# Fitting a nanobody to an AsnC/Lrp ligand-binding domain

The surface this nanobody covers consists of a helix, a neighbouring β-strand and the loops beside them. It belongs to a transcription regulator from Pseudomonadota, an AsnC/Lrp ligand binding domain-containing protein, and the sequence here may be just one domain. All structures and outcomes below are model predictions rather than experimental findings.

Target sequence: MQTIFVMVKCQLGKAYDVAAAAVDKLDHVSEVYSISGQHDLMMKCTLDDDMDIGHFVTSELQLIDGITDTFTLITFNAFT

Starting nanobody: QVQLVESGGGLVQPGGSLRLSCAASGFTISDAHLTWVRQAPGKGPEWIADINVNGKIYRDDSTKGRFTISRDNAKNTLYLQMTSLKPEDTALYYCTALDFGGSKRGILPDYRGPGTQVTVSS

Co-folded model of the target and the binder:
Amino acid sequence: MQTIFVMVKCQLGKAYDVAAAAVDKLDHVSEVYSISGQHDLMMKCTLDDDMDIGHFVTSELQLIDGITDTFTLITFNAFT
Amino acid sequence: QVQLVESGGGLVQPGGSLRLSCAASGFTISDAHLTWVRQAPGKGPEWIADINVNGKIYRDDSTKGRFTISRDNAKNTLYLQMTSLKPEDTALYYCTALDFGGSKRGILPDYRGPGTQVTVSS
């Protein structure tokens, strides 16, 4: 399992719709948090080890209507 | 300064062909995950194809036989060859990049170009 976090900035008034779409449509999005700061949401994504991170982010996550910007954090796990 | 600049769009008749270019500066495209996306007015974005850092290509089935993604690492440029164009292909086409080579460990910068308009009309 690979875990990534994607910080998401939304169009004004779209954060609920984006969060709902992520949870409803993307099987690999395990948790969505509303956050403060430069971004509106943080999405925890749990990917299979053989999944292409870039392909998931670009072909699925970034296509949710209402997203203006994303910022991807790759995690490292020393306990496997 | 990172920049993605698309070109090659325009007005074309149905059945025609276009080659779109996405010229990158400020980062090395061979170190990035590169994507073509289109968006028609009033519609959500539609993923077309991408090419990963290892050169593996993913393509949307609906355009798979007509659109071909490629890159020229020496020119730092991404391409989309489009053939058999249809009116429903009318959209703003833009490229994106997830830069694995420009990242601080664990952070992937996300770049997006302003797009080039493709209009397919008689």

Numbering runs sequentially along each chain, without an antibody numbering scheme. Target residues are always marked as such, and all others are the binder's.

At the start, H33 and T35 of CDR1, D50 and Y58 of CDR2, and framework residues P45 and W47 cover the helix. N52 and Y58 hydrogen-bond to target D52 just before it. In CDR3, L98 rests on the helix, the backbones of G106 and L108 pair with those of target I74 and T72, and D110 hydrogen-bonds to target Q62 and T70.

Each trial modifies the incumbent, the best design so far, and is compared with it.

## CDR3 and the loop beyond the target strand

Trial 1 makes S103A in CDR3, and predicted affinity increases. The serine has no lasting contact with the target, whereas alanine grazes target I74 and F76. P109 also settles against target F71. Removing the hydroxyl plausibly suits these nonpolar neighbours, and S103A is carried forward.

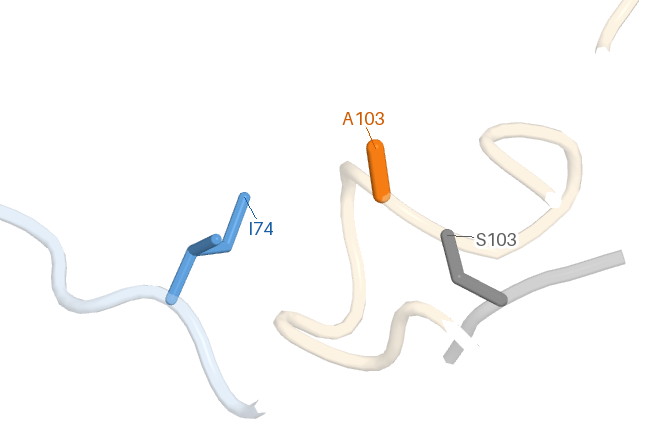
S103A near target I74, with the old binder laid onto the new pose, the old side chain gray, the new one orange and the target residue blue. Here and below, any dashes link polar atoms that lie close in one sampled model; some don't hold up in repeat predictions, and the text doesn't count them.

Trial 2 combines N52K in CDR2 with G106S in CDR3. Predicted affinity decreases sharply. In the incumbent, N52 hydrogen-bonds to target D52 and G106 pairs with the backbone of target I74. The variant cannot be placed reliably on the target, so its contacts offer no explanation. Neither substitution is kept.

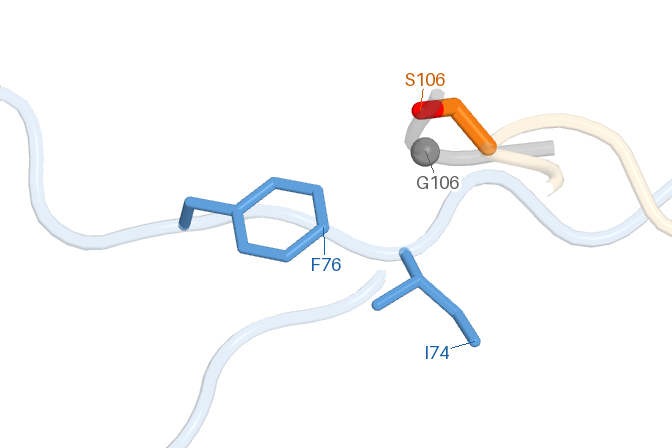
G106S with target I74 and F76.

## CDR3 between helix and strand

With L98I and D110T, both in CDR3, trial 3 decreases predicted affinity. Isoleucine extends the leucine's packing on target V57 to target G54 and T58. Threonine hydrogen-bonds to the backbone of target T70, but lacks the aspartate's packing there and its bond to target Q62. Those losses may outweigh the added packing, though this trial cannot separate the effects. The incumbent stays.

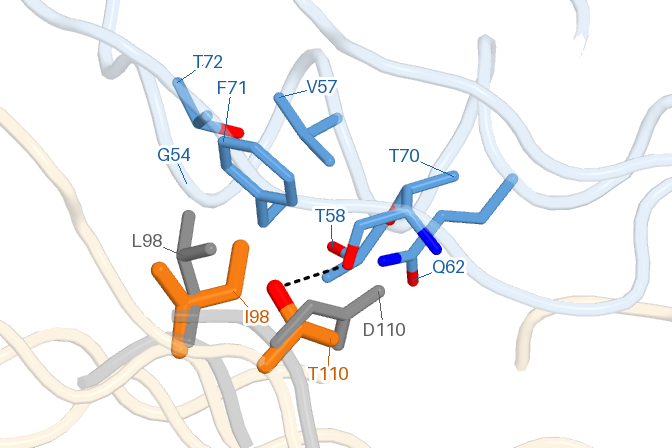
D110T and L98I among target V57, T58, Q62 and T70.

Trial 4 pairs A103L with L108Y in CDR3, and predicted affinity decreases. L103 loses the alanine's light touch on target I74 and F76. Y108 retains the backbone bond to target T72 and the packing on target I74, but its packing on target T72 is gone. New contacts from H33 to target H55 and from F100 to target I74 do not compensate. Either larger side chain may fit poorly, and both are dropped.

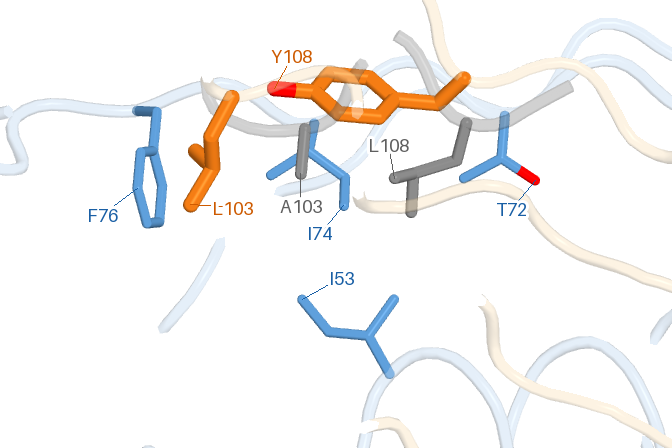
L108Y and A103L with target I53, T72, I74 and F76.

## The helix face and the CDR3 loop

Trial 5 introduces T35H in CDR1 and G106V in CDR3, giving a large decrease in predicted affinity. The incumbent's T35 sits against target T58, and its G106 bonds to the backbone of target I74. No dependable arrangement emerges for the variant, which is discarded. Crowding at either small residue is possible, but there are no contacts to confirm it.

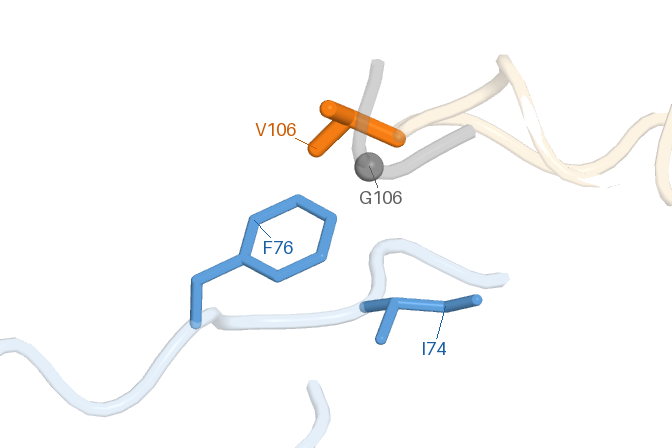
G106V beside target I74 and F76.

Y58H in CDR2 and K104F in CDR3 make up trial 6, where predicted affinity decreases steeply. Histidine still lies against target D52 and H55 but lacks the tyrosine's hydrogen bond to target D52. F104 loses the lysine's faint contact with target F76. Elsewhere, H33 and D50 gain contacts around the start of the helix, while P109 and D110 lose packing on the strand. The missing tyrosine hydroxyl may matter, although it is not tested alone. The incumbent is unchanged.

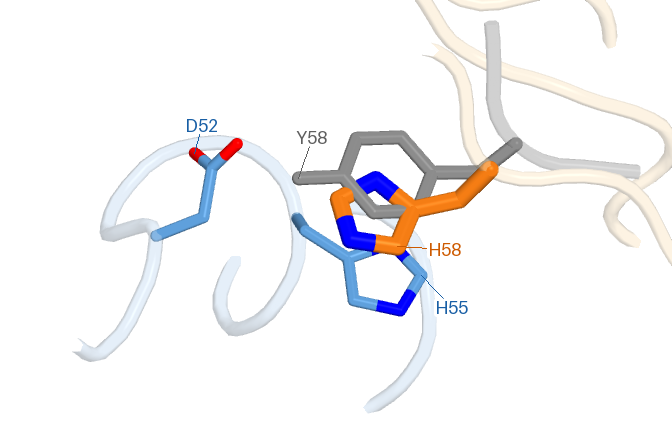
Y58H with target D52 and H55.

Trial 7 tests T96Q at the base of CDR3. Predicted affinity decreases, so threonine stays. It only brushes target T58 and Q62, while glutamine forms a hydrogen bond to target Q62. The contacts do not explain the decline. In general, a new bond need not repay the cost of stripping water from a flexible polar side chain and holding it still.

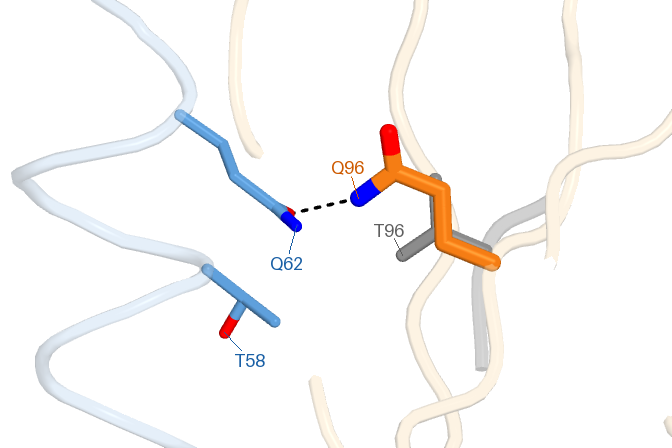
T96Q with target T58 and Q62.

Trial 8 joins L98I to K104E in CDR3, and predicted affinity increases. Isoleucine keeps the contact with target V57 and adds target T58. Glutamate, like the lysine before it, merely skims target F76. Isoleucine's branching may fit the helix better, or the charge reversal may suit a target that is acidic overall. Both are carried forward without separate credit. Since trial 3 also contains L98I, D110T now looks the likelier liability there.

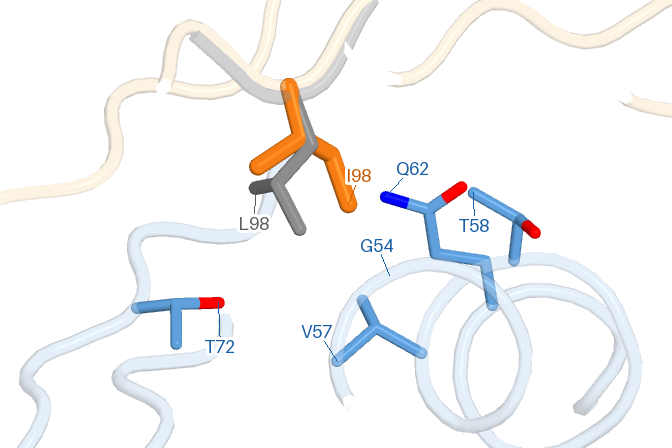
L98I among target G54, V57, T58, Q62 and T72.

In trial 9, D50W in CDR2 greatly decreases predicted affinity. Aspartate hydrogen-bonds to target H55 and T58, whereas the tryptophan variant has no trustworthy predicted placement. A bulky ring probably cannot stand in for a compact charged group at this polar site. D50 remains.

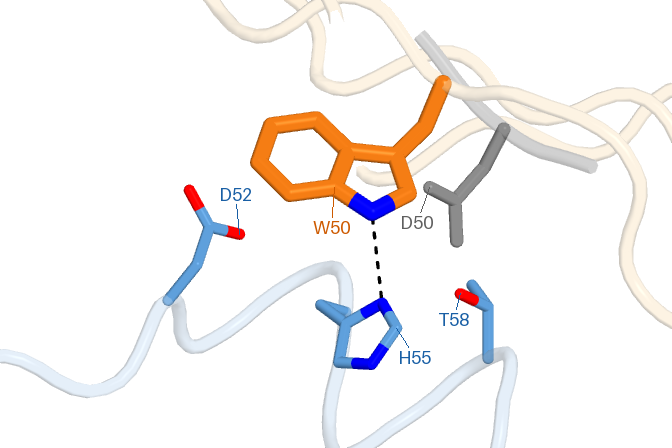
D50W near target D52, H55 and T58.

## Along the target strand

Trial 10 makes P109Y in CDR3 and leaves predicted affinity about the same. Proline rests on target F71, while tyrosine finds no stable partner, and I107 also leaves that ring. Meanwhile I98 gains target G54, and D110 moves away from the like charge of target D69. These changes may cancel out. The incumbent keeps its proline.

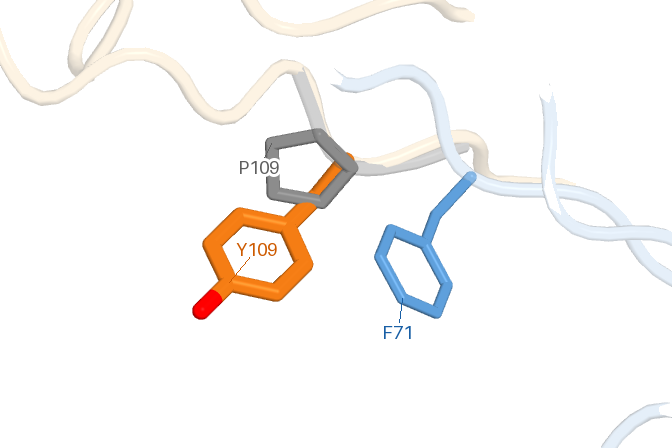
P109Y with target F71.

Trial 11 combines I98H and L108I in CDR3, and predicted affinity decreases markedly. I108 preserves the leucine's backbone bond to target T72 and its packing on target T72 and I74. H98 keeps target V57 but loses target T58. This suggests that a polar ring fits position 98 poorly, although a cost from L108I cannot be excluded. Both are set aside.

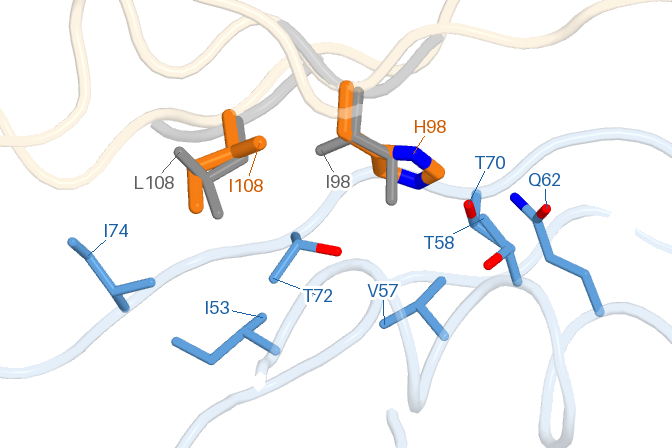
L108I and I98H with target V57, T58, T72 and I74.

L108H alone, in trial 12, brings no appreciable change in predicted affinity. Histidine gives up the leucine's contacts with target T72 and I74 for a glancing one with target F71. G106 loses its backbone bond, and D110 parts from target Q62 and the like-charged target D69. In exchange, H33 bonds to the backbone of target H55, T35 bonds to target T58, and F100 meets target I53. The incumbent stays, but quite different contacts can apparently serve about equally well.

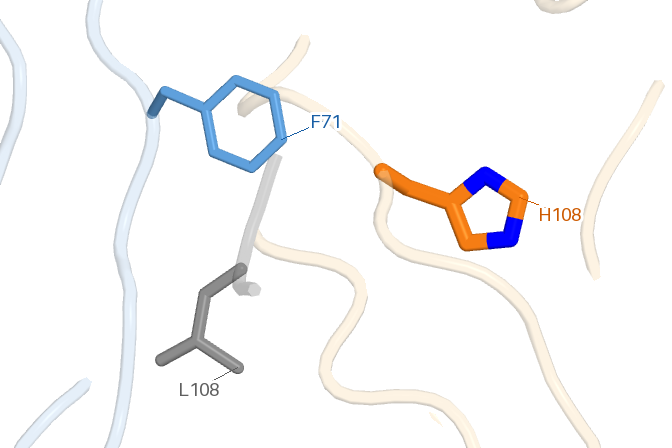
L108H near target F71, with the old binder laid onto the new pose.

Trial 13 places I107E in CDR3. Predicted affinity increases, making this the new incumbent. Glutamate lies against target F71 as isoleucine does, presumably through its methylene groups. D110 gains a backbone-to-backbone bond with target T70, and I98 reaches target G54. No salt bridge appears for E107, so the benefit may come indirectly from how the loop sits.

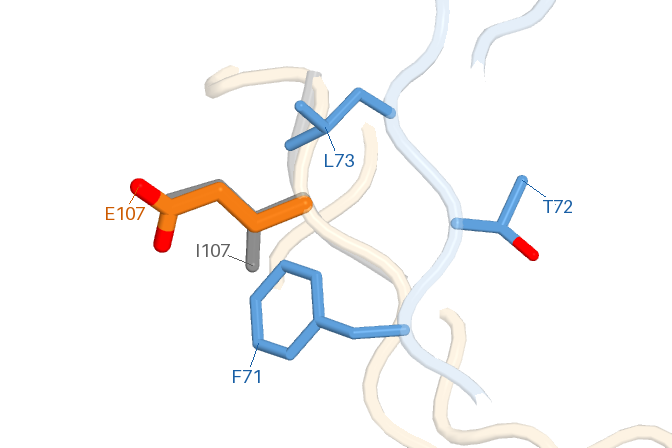
I107E with target F71, T72 and L73.

Trial 14 tests G106M in CDR3, with a large decrease in predicted affinity. Methionine keeps the backbone bond to target I74 and adds packing on target F76, but D110 loses its backbone pairing with target T70. Glycine is retained. Serine, valine and methionine here all accompany large losses, though only methionine is tested alone. The loop may need a backbone shape that glycine adopts most easily.

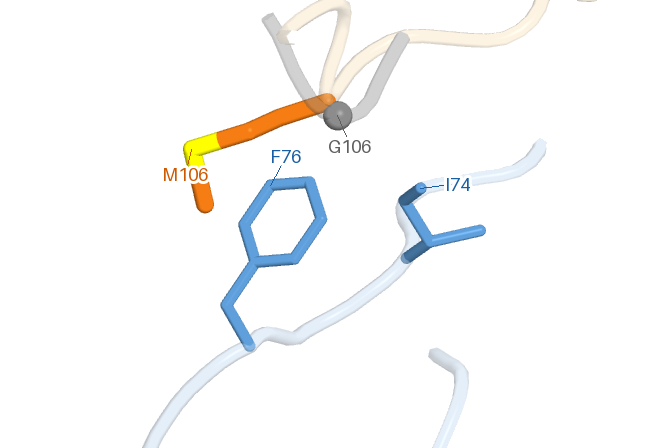
G106M beside target I74 and F76.

## Side chains facing the helix, strand and loop

In trial 15, D50N in CDR2 strongly decreases predicted affinity and is not kept. Asparagine hydrogen-bonds to target H55 and T58 just as aspartate does, but Y58 loses its bond to target D52. Because the side chains are so close in size, the negative charge may be what matters, perhaps by strengthening the interaction with target H55 or organizing nearby bonds.

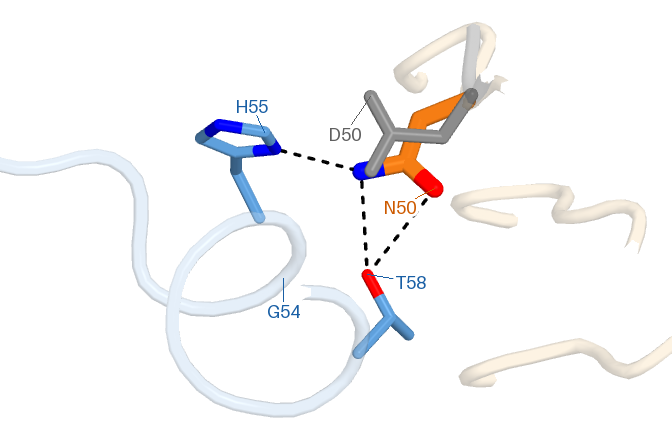
D50N with target G54, H55 and T58.

Trial 16 makes L108K in CDR3, and predicted affinity increases. Lysine trades the leucine's contacts with target T72 and I74 for a salt bridge to target D69 and packing on target F71. As with L108H, H33, T35 and F100 gain helix contacts while G106 loses its backbone bond. I98 also leaves target G54, and E107 leaves target F71. Histidine produces a similar rearrangement without a gain, so lysine's charge and reach are the likely advantage. K108 joins the incumbent.

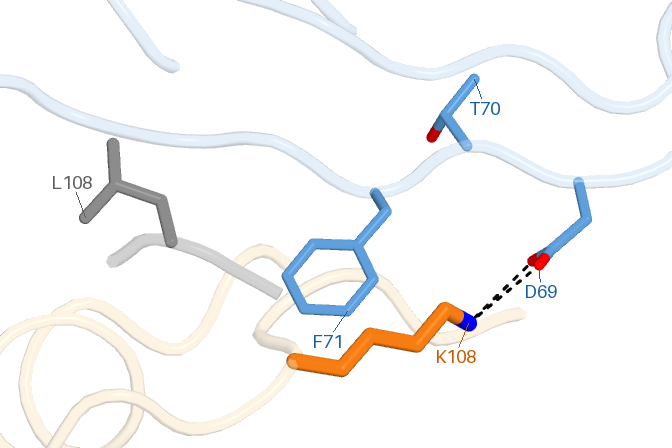
L108K with target D69, T70 and F71, the old binder laid onto the new pose.

E104P in CDR3 is trial 17, and predicted affinity decreases sharply. Glutamate has only a marginal contact with target F76, and proline has no persistent one. That difference hardly explains the outcome. Proline may instead distort the loop by restricting its backbone. E104 stays.

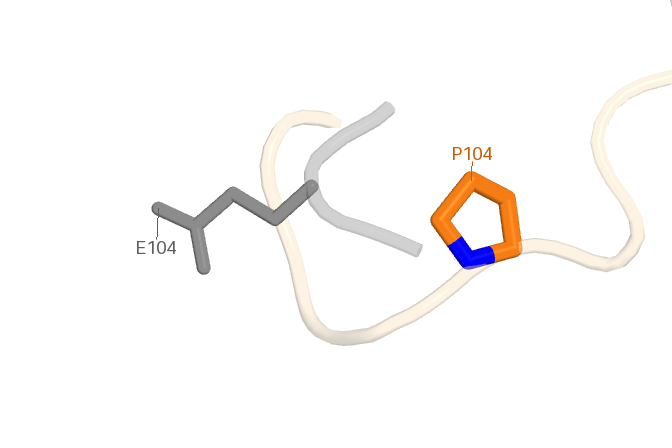
E104P with the old binder laid onto the new pose and no target residue near enough to draw.

Trial 18 combines D50L in CDR2 with I98L in CDR3. The decrease in predicted affinity is large. L50 touches target H55 but cannot make the aspartate's hydrogen bonds, and H33 and T35 lose their bonds to the helix too. L98 spreads from target T58 onto target G54 and V57, and W47 and F100 gain contacts, yet these do not compensate. Given the other results at position 50, losing aspartate is the likelier cause. Neither substitution is adopted.

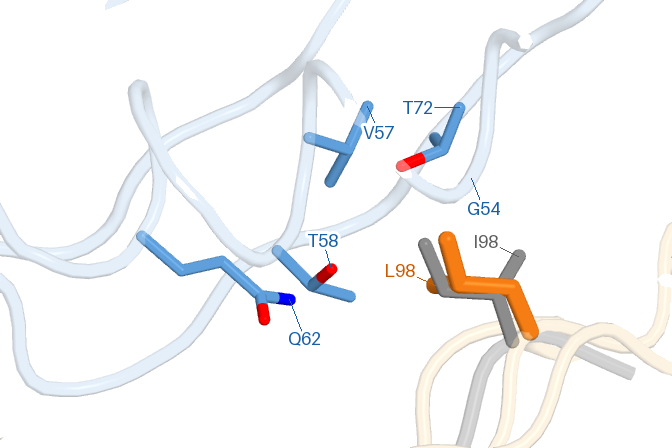
I98L among target G54, V57, T58, Q62 and T72.

## The whole interface

The best design is the incumbent from trial 16, carrying L98I, S103A, K104E, I107E and L108K. Its predicted affinity is far higher than that of the starting nanobody, and its interface is modelled with confidence.

Final nanobody: QVQLVESGGGLVQPGGSLRLSCAASGFTISDAHLTWVRQAPGKGPEWIADINVNGKIYRDDSTKGRFTISRDNAKNTLYLQMTSLKPEDTALYYCTAIDFGGAERGEKPDYRGPGTQVTVSS

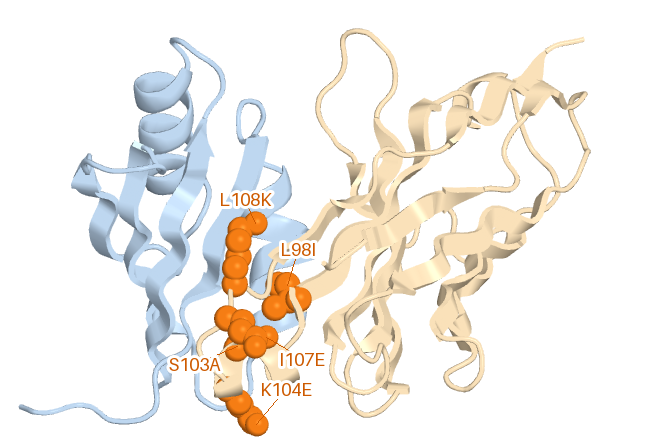
The final complex, with the target pale blue, the binder pale orange and side chains that differ from the start as orange spheres.

Around the helix, the predictions favor a polar network: aspartate at 50 for target H55 and T58, H33 and T35 bonding alongside it, and N52 and Y58 for target D52. Of these, only position 50 is tested alone. Nonpolar packing comes from I98 and from the unvaried P45, W47 and F100.

Along the strand, they favor lysine at 108 to reach target D69, with P109 against target F71 and D110 bonding to target T70 and T72. Position 109 also tolerates tyrosine. The preceding loop fares best with alanine at 103, glycine at 106 and glutamate at 104 and 107, although E104 is only introduced together with I98.

The predictions argue against replacing D50, even with asparagine, and against a side chain at 106, proline at 104 or glutamine at 96. Extra packing that comes at the expense of the helix's hydrogen bonds is also best avoided.